Researcher: How does a small binder grip a patch of greasy side chains, prolines and glycines without stranding the polar groups around it? The target is carbon monoxide dehydrogenase from Sulfolobaceae, possibly just one domain.

Target sequence: MNEISGKEEIRDKEVAIKILGNKDNLLKCTPNVTKVEGNKFTAEMKMGPLQIELEGEIRDFQVLNNEVKNVIEVSGPGIIITINTNVKVEDKYVEWHASYDVRGPLSNAIRKTIDSKAKEVTKEIIACTLSLINVSNNS

Starting minibinder: SEEAEEVRKIMKELLEYAKKNPKTTVRASSGEIISWKEALQYIGEYVISERFPPGSEDFKELTRELVELFSQ

Modeller: It has to cover the nonpolar surface and leave polar groups a partner or access to water. All structures and binding effects here are calculated, not measured.

Researcher: What does L14F+Y17F do, in the binder's first helix?

Modeller: It is predicted to destabilize the complex. Phe14 trades target Pro105 for Ala109, while Phe17 leaves target Pro77 and Gly78, losing tyrosine's backbone hydrogen bond. The rings may compete for space.

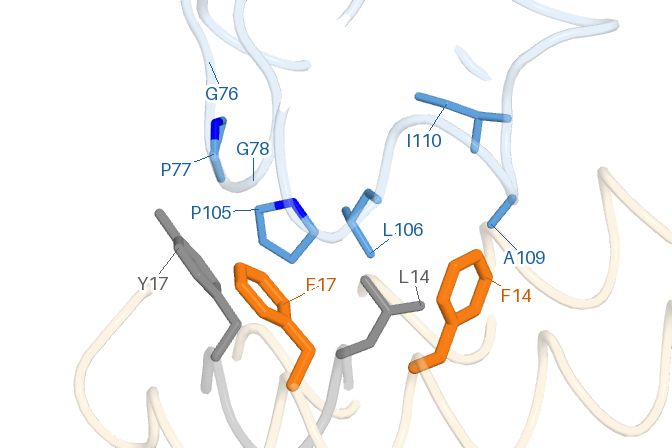
L14F+Y17F near target Pro77, Gly78, Pro105 and Leu106, with old side chains gray, new ones orange and target residues blue. Only one of the repeated predictions is pictured each time, with dashes for its possible hydrogen bonds; some don't hold up in repeat predictions, and the text doesn't count them.

Researcher: And Y17F+A28L, reaching into the first strand?

Modeller: The calculation favors it, making it the best design so far. Phe17 gives up the hydrogen bond but keeps target Pro77 and Gly78 and adds Pro105. Leu28 rests on target Pro49, which alanine only grazes. Extra nonpolar contact may offset the lost bond.

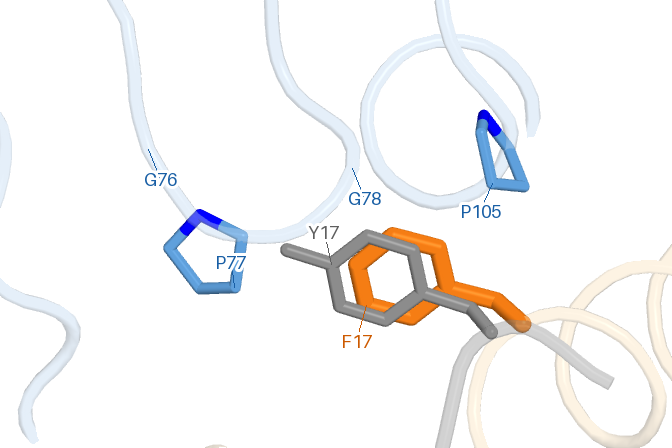
Y17F beside target Pro77, Gly78 and Pro105.

Researcher: What about F17W+S29A+Y42L+E50R?

Modeller: That candidate is far inferior by the score, with no reliable pose. It alters the ring against target Pro77, Tyr42's cover of target Pro49 and Leu50, and Glu50's hydrogen bond to target Thr113. No single cause can be identified.

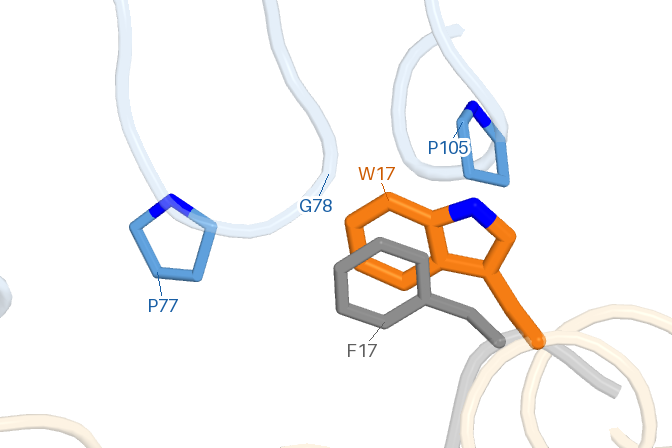
F17W with target Pro77, Gly78 and Pro105.

Researcher: How does V26A+Y42E+E50D+R51L fare?

Modeller: It is strongly disfavored, and its placement is uncertain. Alanine offers target Ile52 less surface than valine, Glu42 puts charge where a ring covers target Leu50, and Leu51 cannot supply arginine's hydrogen bond to the target's Ala109 backbone. Any could contribute.

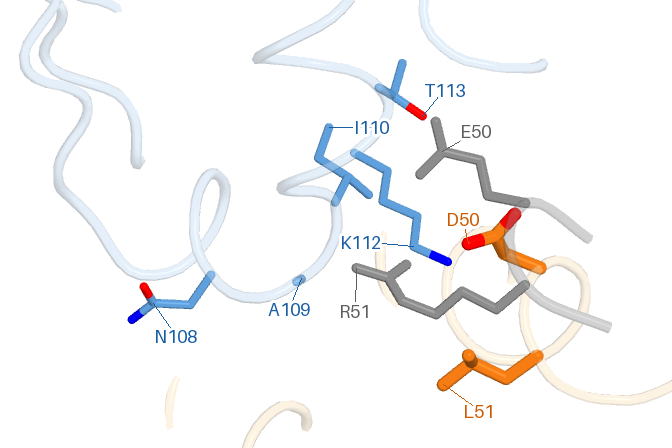
E50D and R51L near target Ala109, Lys112 and Thr113.

Researcher: And L14I+I43L+Y46H+R51Y, across both helices?

Modeller: This set is predicted to stabilize the complex and is carried forward. Ile14 and Leu43 both shift onto target Ala109. His46 keeps target Met47 and hydrogen-bonds to Thr113, while Tyr51 lies against target Lys112 without arginine's backbone bond. Binder Glu13 also gains a hydrogen bond to target Asn108. The credit cannot be divided.

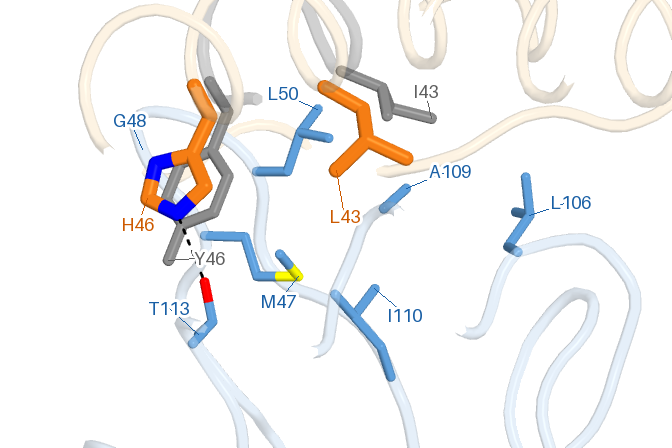
Y46H and I43L among target Met47, Leu50, Ala109 and Thr113.

Researcher: What happens with S29R+L43I+H46E?

Modeller: The calculation heavily disfavors it and finds no dependable pose. Arginine is much bulkier than the loop serine bonded to target Pro49, and glutamate brings negative charge where His46 meets target Met47. Both are plausible liabilities.

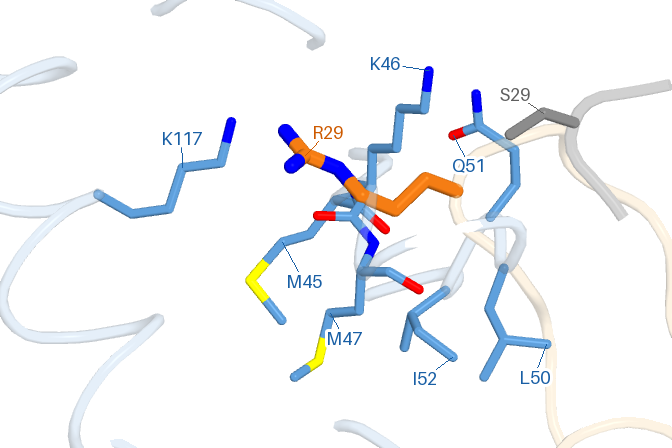
S29R overlaid on the earlier pose, near target Lys46, Met47 and Gln51.

Researcher: Consider F17Y+L28R+S29I+H46Y.

Modeller: It is inferior by the score. Tyr17 regains the bond to target Gly78, and Ile29 adds contact with target Lys46. But Arg28 scarcely reaches target Pro49, and Tyr46 lacks histidine's bond to target Thr113. The losses apparently outweigh the gains.

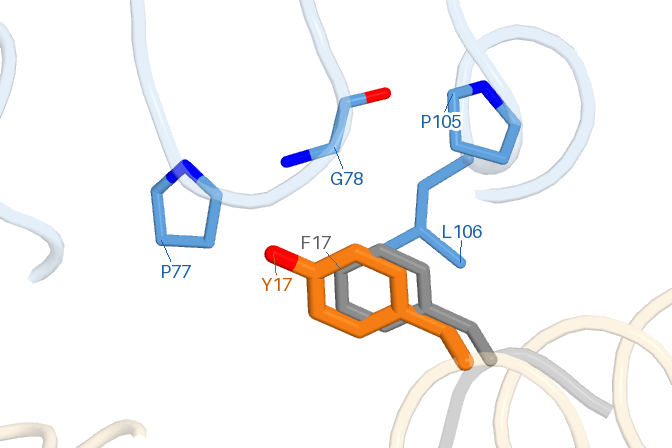
F17Y against target Pro77, Gly78, Pro105 and Leu106.

Researcher: How about I10Y+R27V+Y42F?

Modeller: The complex is predicted to be destabilized. Tyr10 and Phe42 keep their predecessors' partners, but Val27, on the strand, loses arginine's salt bridge to target Glu44 and its backbone bond to target Gln51. That lost anchoring is a likely cause.

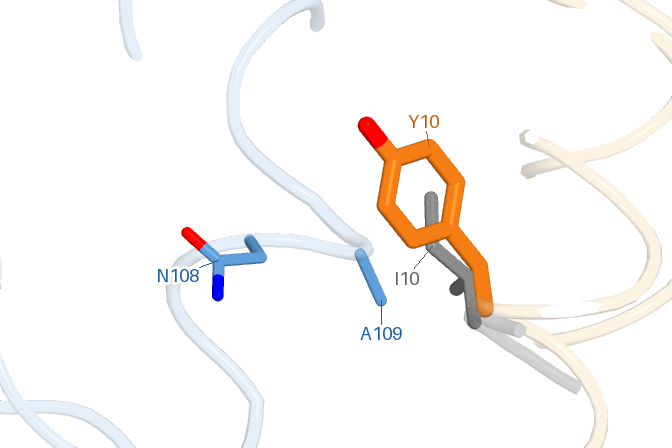
I10Y beside target Asn108 and Ala109.

Researcher: And R27I+W36Y+L43F+V47T?

Modeller: It is far inferior by the score, and no trustworthy pose emerges. Isoleucine cannot form the salt bridge to target Glu44. The other mutations reshape the second helix where it meets target Pro77, Met47 and Ala109, so blame is unclear.

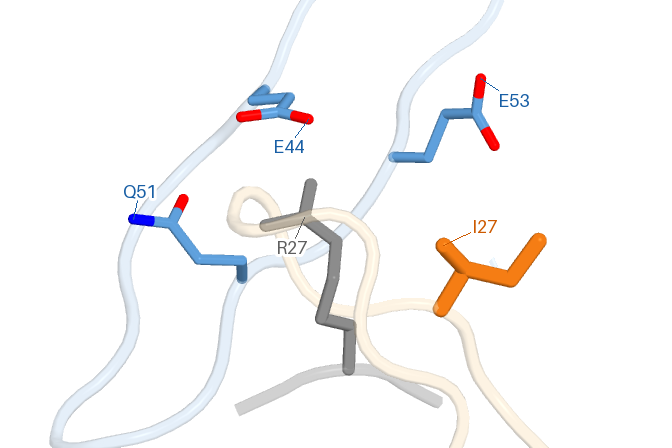
R27I overlaid on the earlier pose, near target Glu44, Gln51 and Glu53.

Researcher: What of I10F+F17V+R27A+H46D?

Modeller: A large destabilization is predicted, with the pose unresolved. Val17 offers target Pro105 and Leu106 less surface than a ring, Ala27 removes the salt bridge, and Asp46 places an acid by target Met47. Each might hurt.

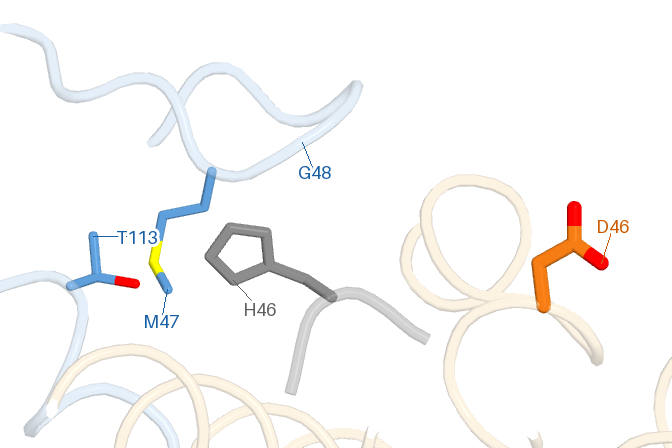
H46D overlaid on the earlier pose, beside target Met47, Gly48 and Thr113.

Researcher: What do the loop mutations T24R+S29V do?

Modeller: They are strongly disfavored by the calculation. The binder shifts: Val29 bonds to the target's Gln51 backbone instead of Pro49, and the first helix loses contacts with target Asn108 and Ala109. Neither residue at binder position 24 touches the target steadily, so the contacts leave the shift unexplained.

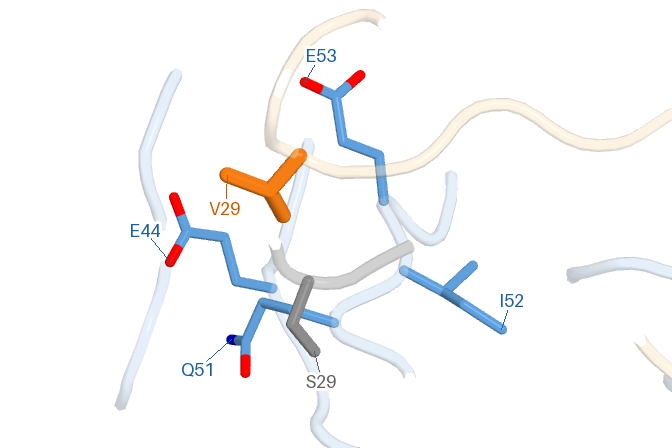
S29V near target Glu44, Gln51 and Ile52, with the old binder overlaid on the new pose.

Researcher: And S29V+I34V?

Modeller: This pair is superior by the score and becomes the best design so far. Val29 keeps the backbone bond to target Pro49 and nestles against Lys46, Pro49, Leu50 and Gln51, while Val34, on the second strand, makes no steady contact. Valine's branched shape seems to suit this target loop, though the previous candidate shows that context matters.

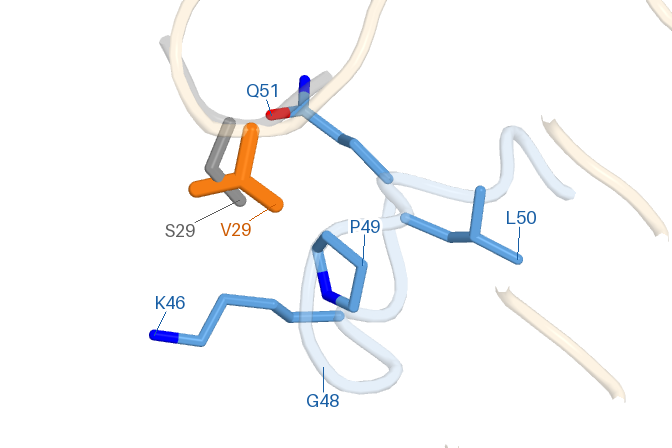
S29V against target Lys46, Pro49, Leu50 and Gln51.

Researcher: How do the larger rings of L28Y+H46W fare?

Modeller: They are predicted to destabilize the complex. Tyr28 still meets target Pro49, and Trp46 still bonds to target Thr113. However, histidine's bond to the target's Gly48 backbone disappears, and binder Leu43 loses target Leu50, perhaps through crowding.

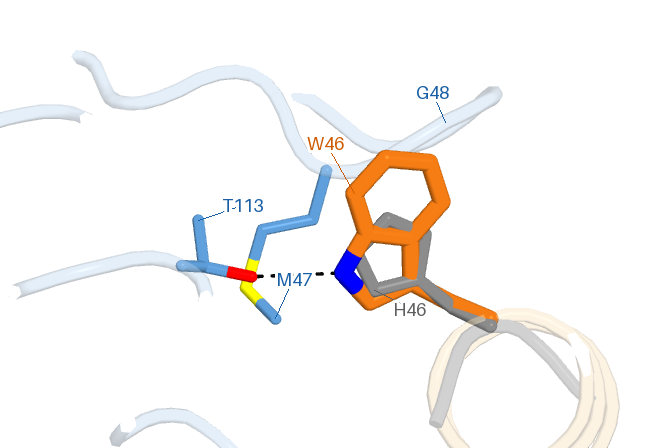
H46W beside target Met47, Gly48 and Thr113.

Researcher: Take F17E+E45I+E50D+Y51I.

Modeller: The calculation disfavors it by a wide margin. Glu17 loses target Gly78 and sets a charge against Pro105 and Leu106. The shorter Asp50 loses glutamate's bonds to target Thr113, and both it and Ile51 only brush target Lys112. Position 45 makes no steady contact either way.

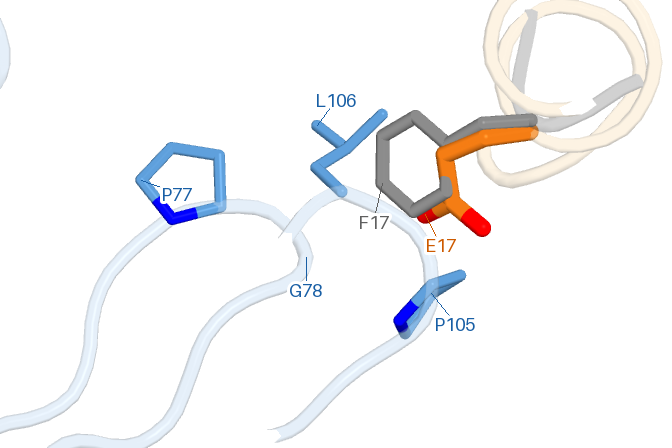
F17E near target Gly78, Pro105 and Leu106.

Researcher: And V29I+Y51A?

Modeller: It is much inferior by the score. Ile29 keeps most of valine's contacts but loses target Leu50. Ala51 hardly reaches target Lys112, whose long hydrocarbon stem suits a ring, and binder Glu50 loses its bond to the target's Thr113 backbone. The helix end probably loses its grip.

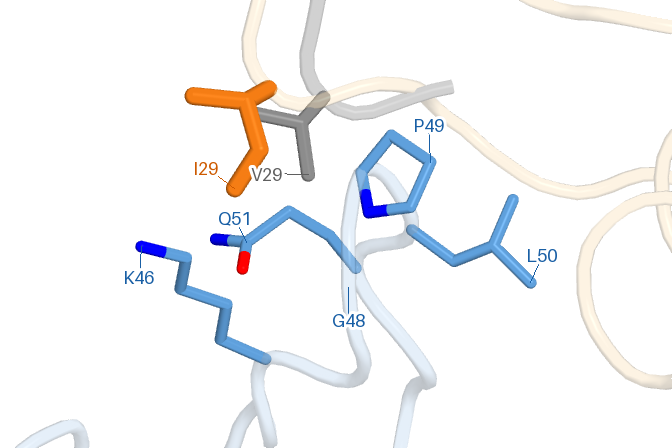
V29I with target Lys46, Pro49, Leu50 and Gln51.

Researcher: What about L40G+Y42K+E50Q, all in the second helix?

Modeller: The calculation favors it, so all three are carried forward. Gln50 keeps target Lys112 and one hydrogen bond to Thr113, while Lys42 keeps target Pro49 but releases Leu50. Gly40 replaces a leucine that only skims target Leu106, and binder Trp36 gains target Leu50 and Leu106. Removing bulk may let the tryptophan settle, although glycine usually weakens helices.

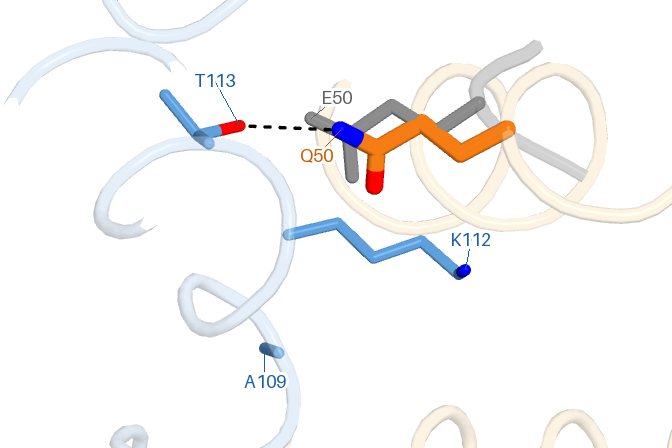
E50Q near target Ala109, Lys112 and Thr113.

Researcher: And E13R+F17L+R27E+K42R?

Modeller: It is predicted to destabilize the complex greatly. Arg13 trades the bond to target Asn108 for contact with Pro105, and Leu17 retains only target Leu106. Glu27 replaces the salt bridge with a likely repulsion from target Glu44. Arg42 keeps lysine's contact with target Pro49.

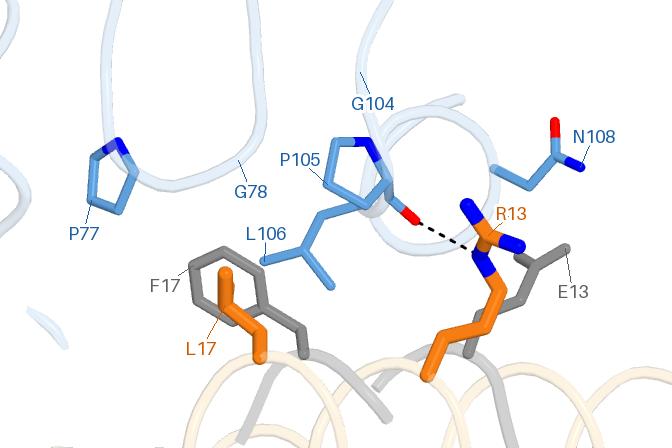
F17L and E13R near target Pro77, Pro105, Leu106 and Asn108.

Researcher: Which design is best overall?

Modeller: The one completed by L40G+Y42K+E50Q. It is far superior to the start by the score, with a confidently predicted interface.

Final sequence: SEEAEEVRKIMKEILEFAKKNPKTTVRLVSGEIVSWKEAGQKLGEHVISQYFPPGSEDFKELTRELVELFSQ

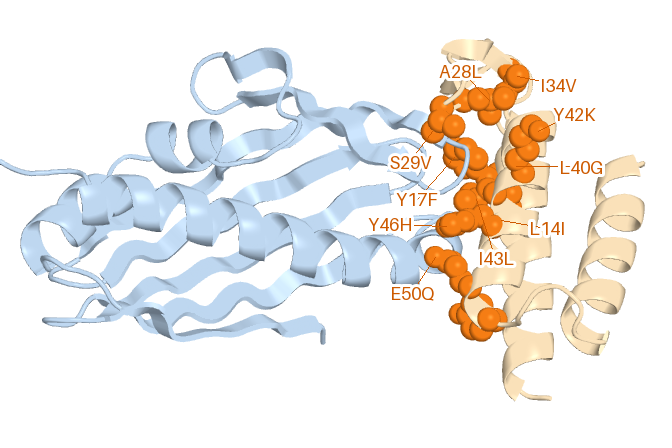
The final complex, with the target pale blue, the binder pale orange and side chains that differ from the start as orange spheres.

Researcher: What does this target want from a binder?

Modeller: The predictions favor a nonpolar center: Phe17 over the target's Pro77, Gly78, Pro105 and Leu106, aliphatic residues at 10, 14 and 47 around target Ala109, and Trp36 and Leu43 on target Leu50. Along the target's strand and loop, they favor Arg27 paired with Glu44 and a compact Val29 bonded to the Pro49 backbone. Elsewhere, they favor Glu13 bonding to target Asn108, histidine at 46, a polar residue at 50 long enough to reach target Thr113, and a ring at 51 against target Lys112.

They argue against losing the positive charge at binder position 27, replacing the ring at 17, putting acids or larger rings at 46, and shortening 50 or 51. Because every candidate combines mutations, these preferences remain inferences.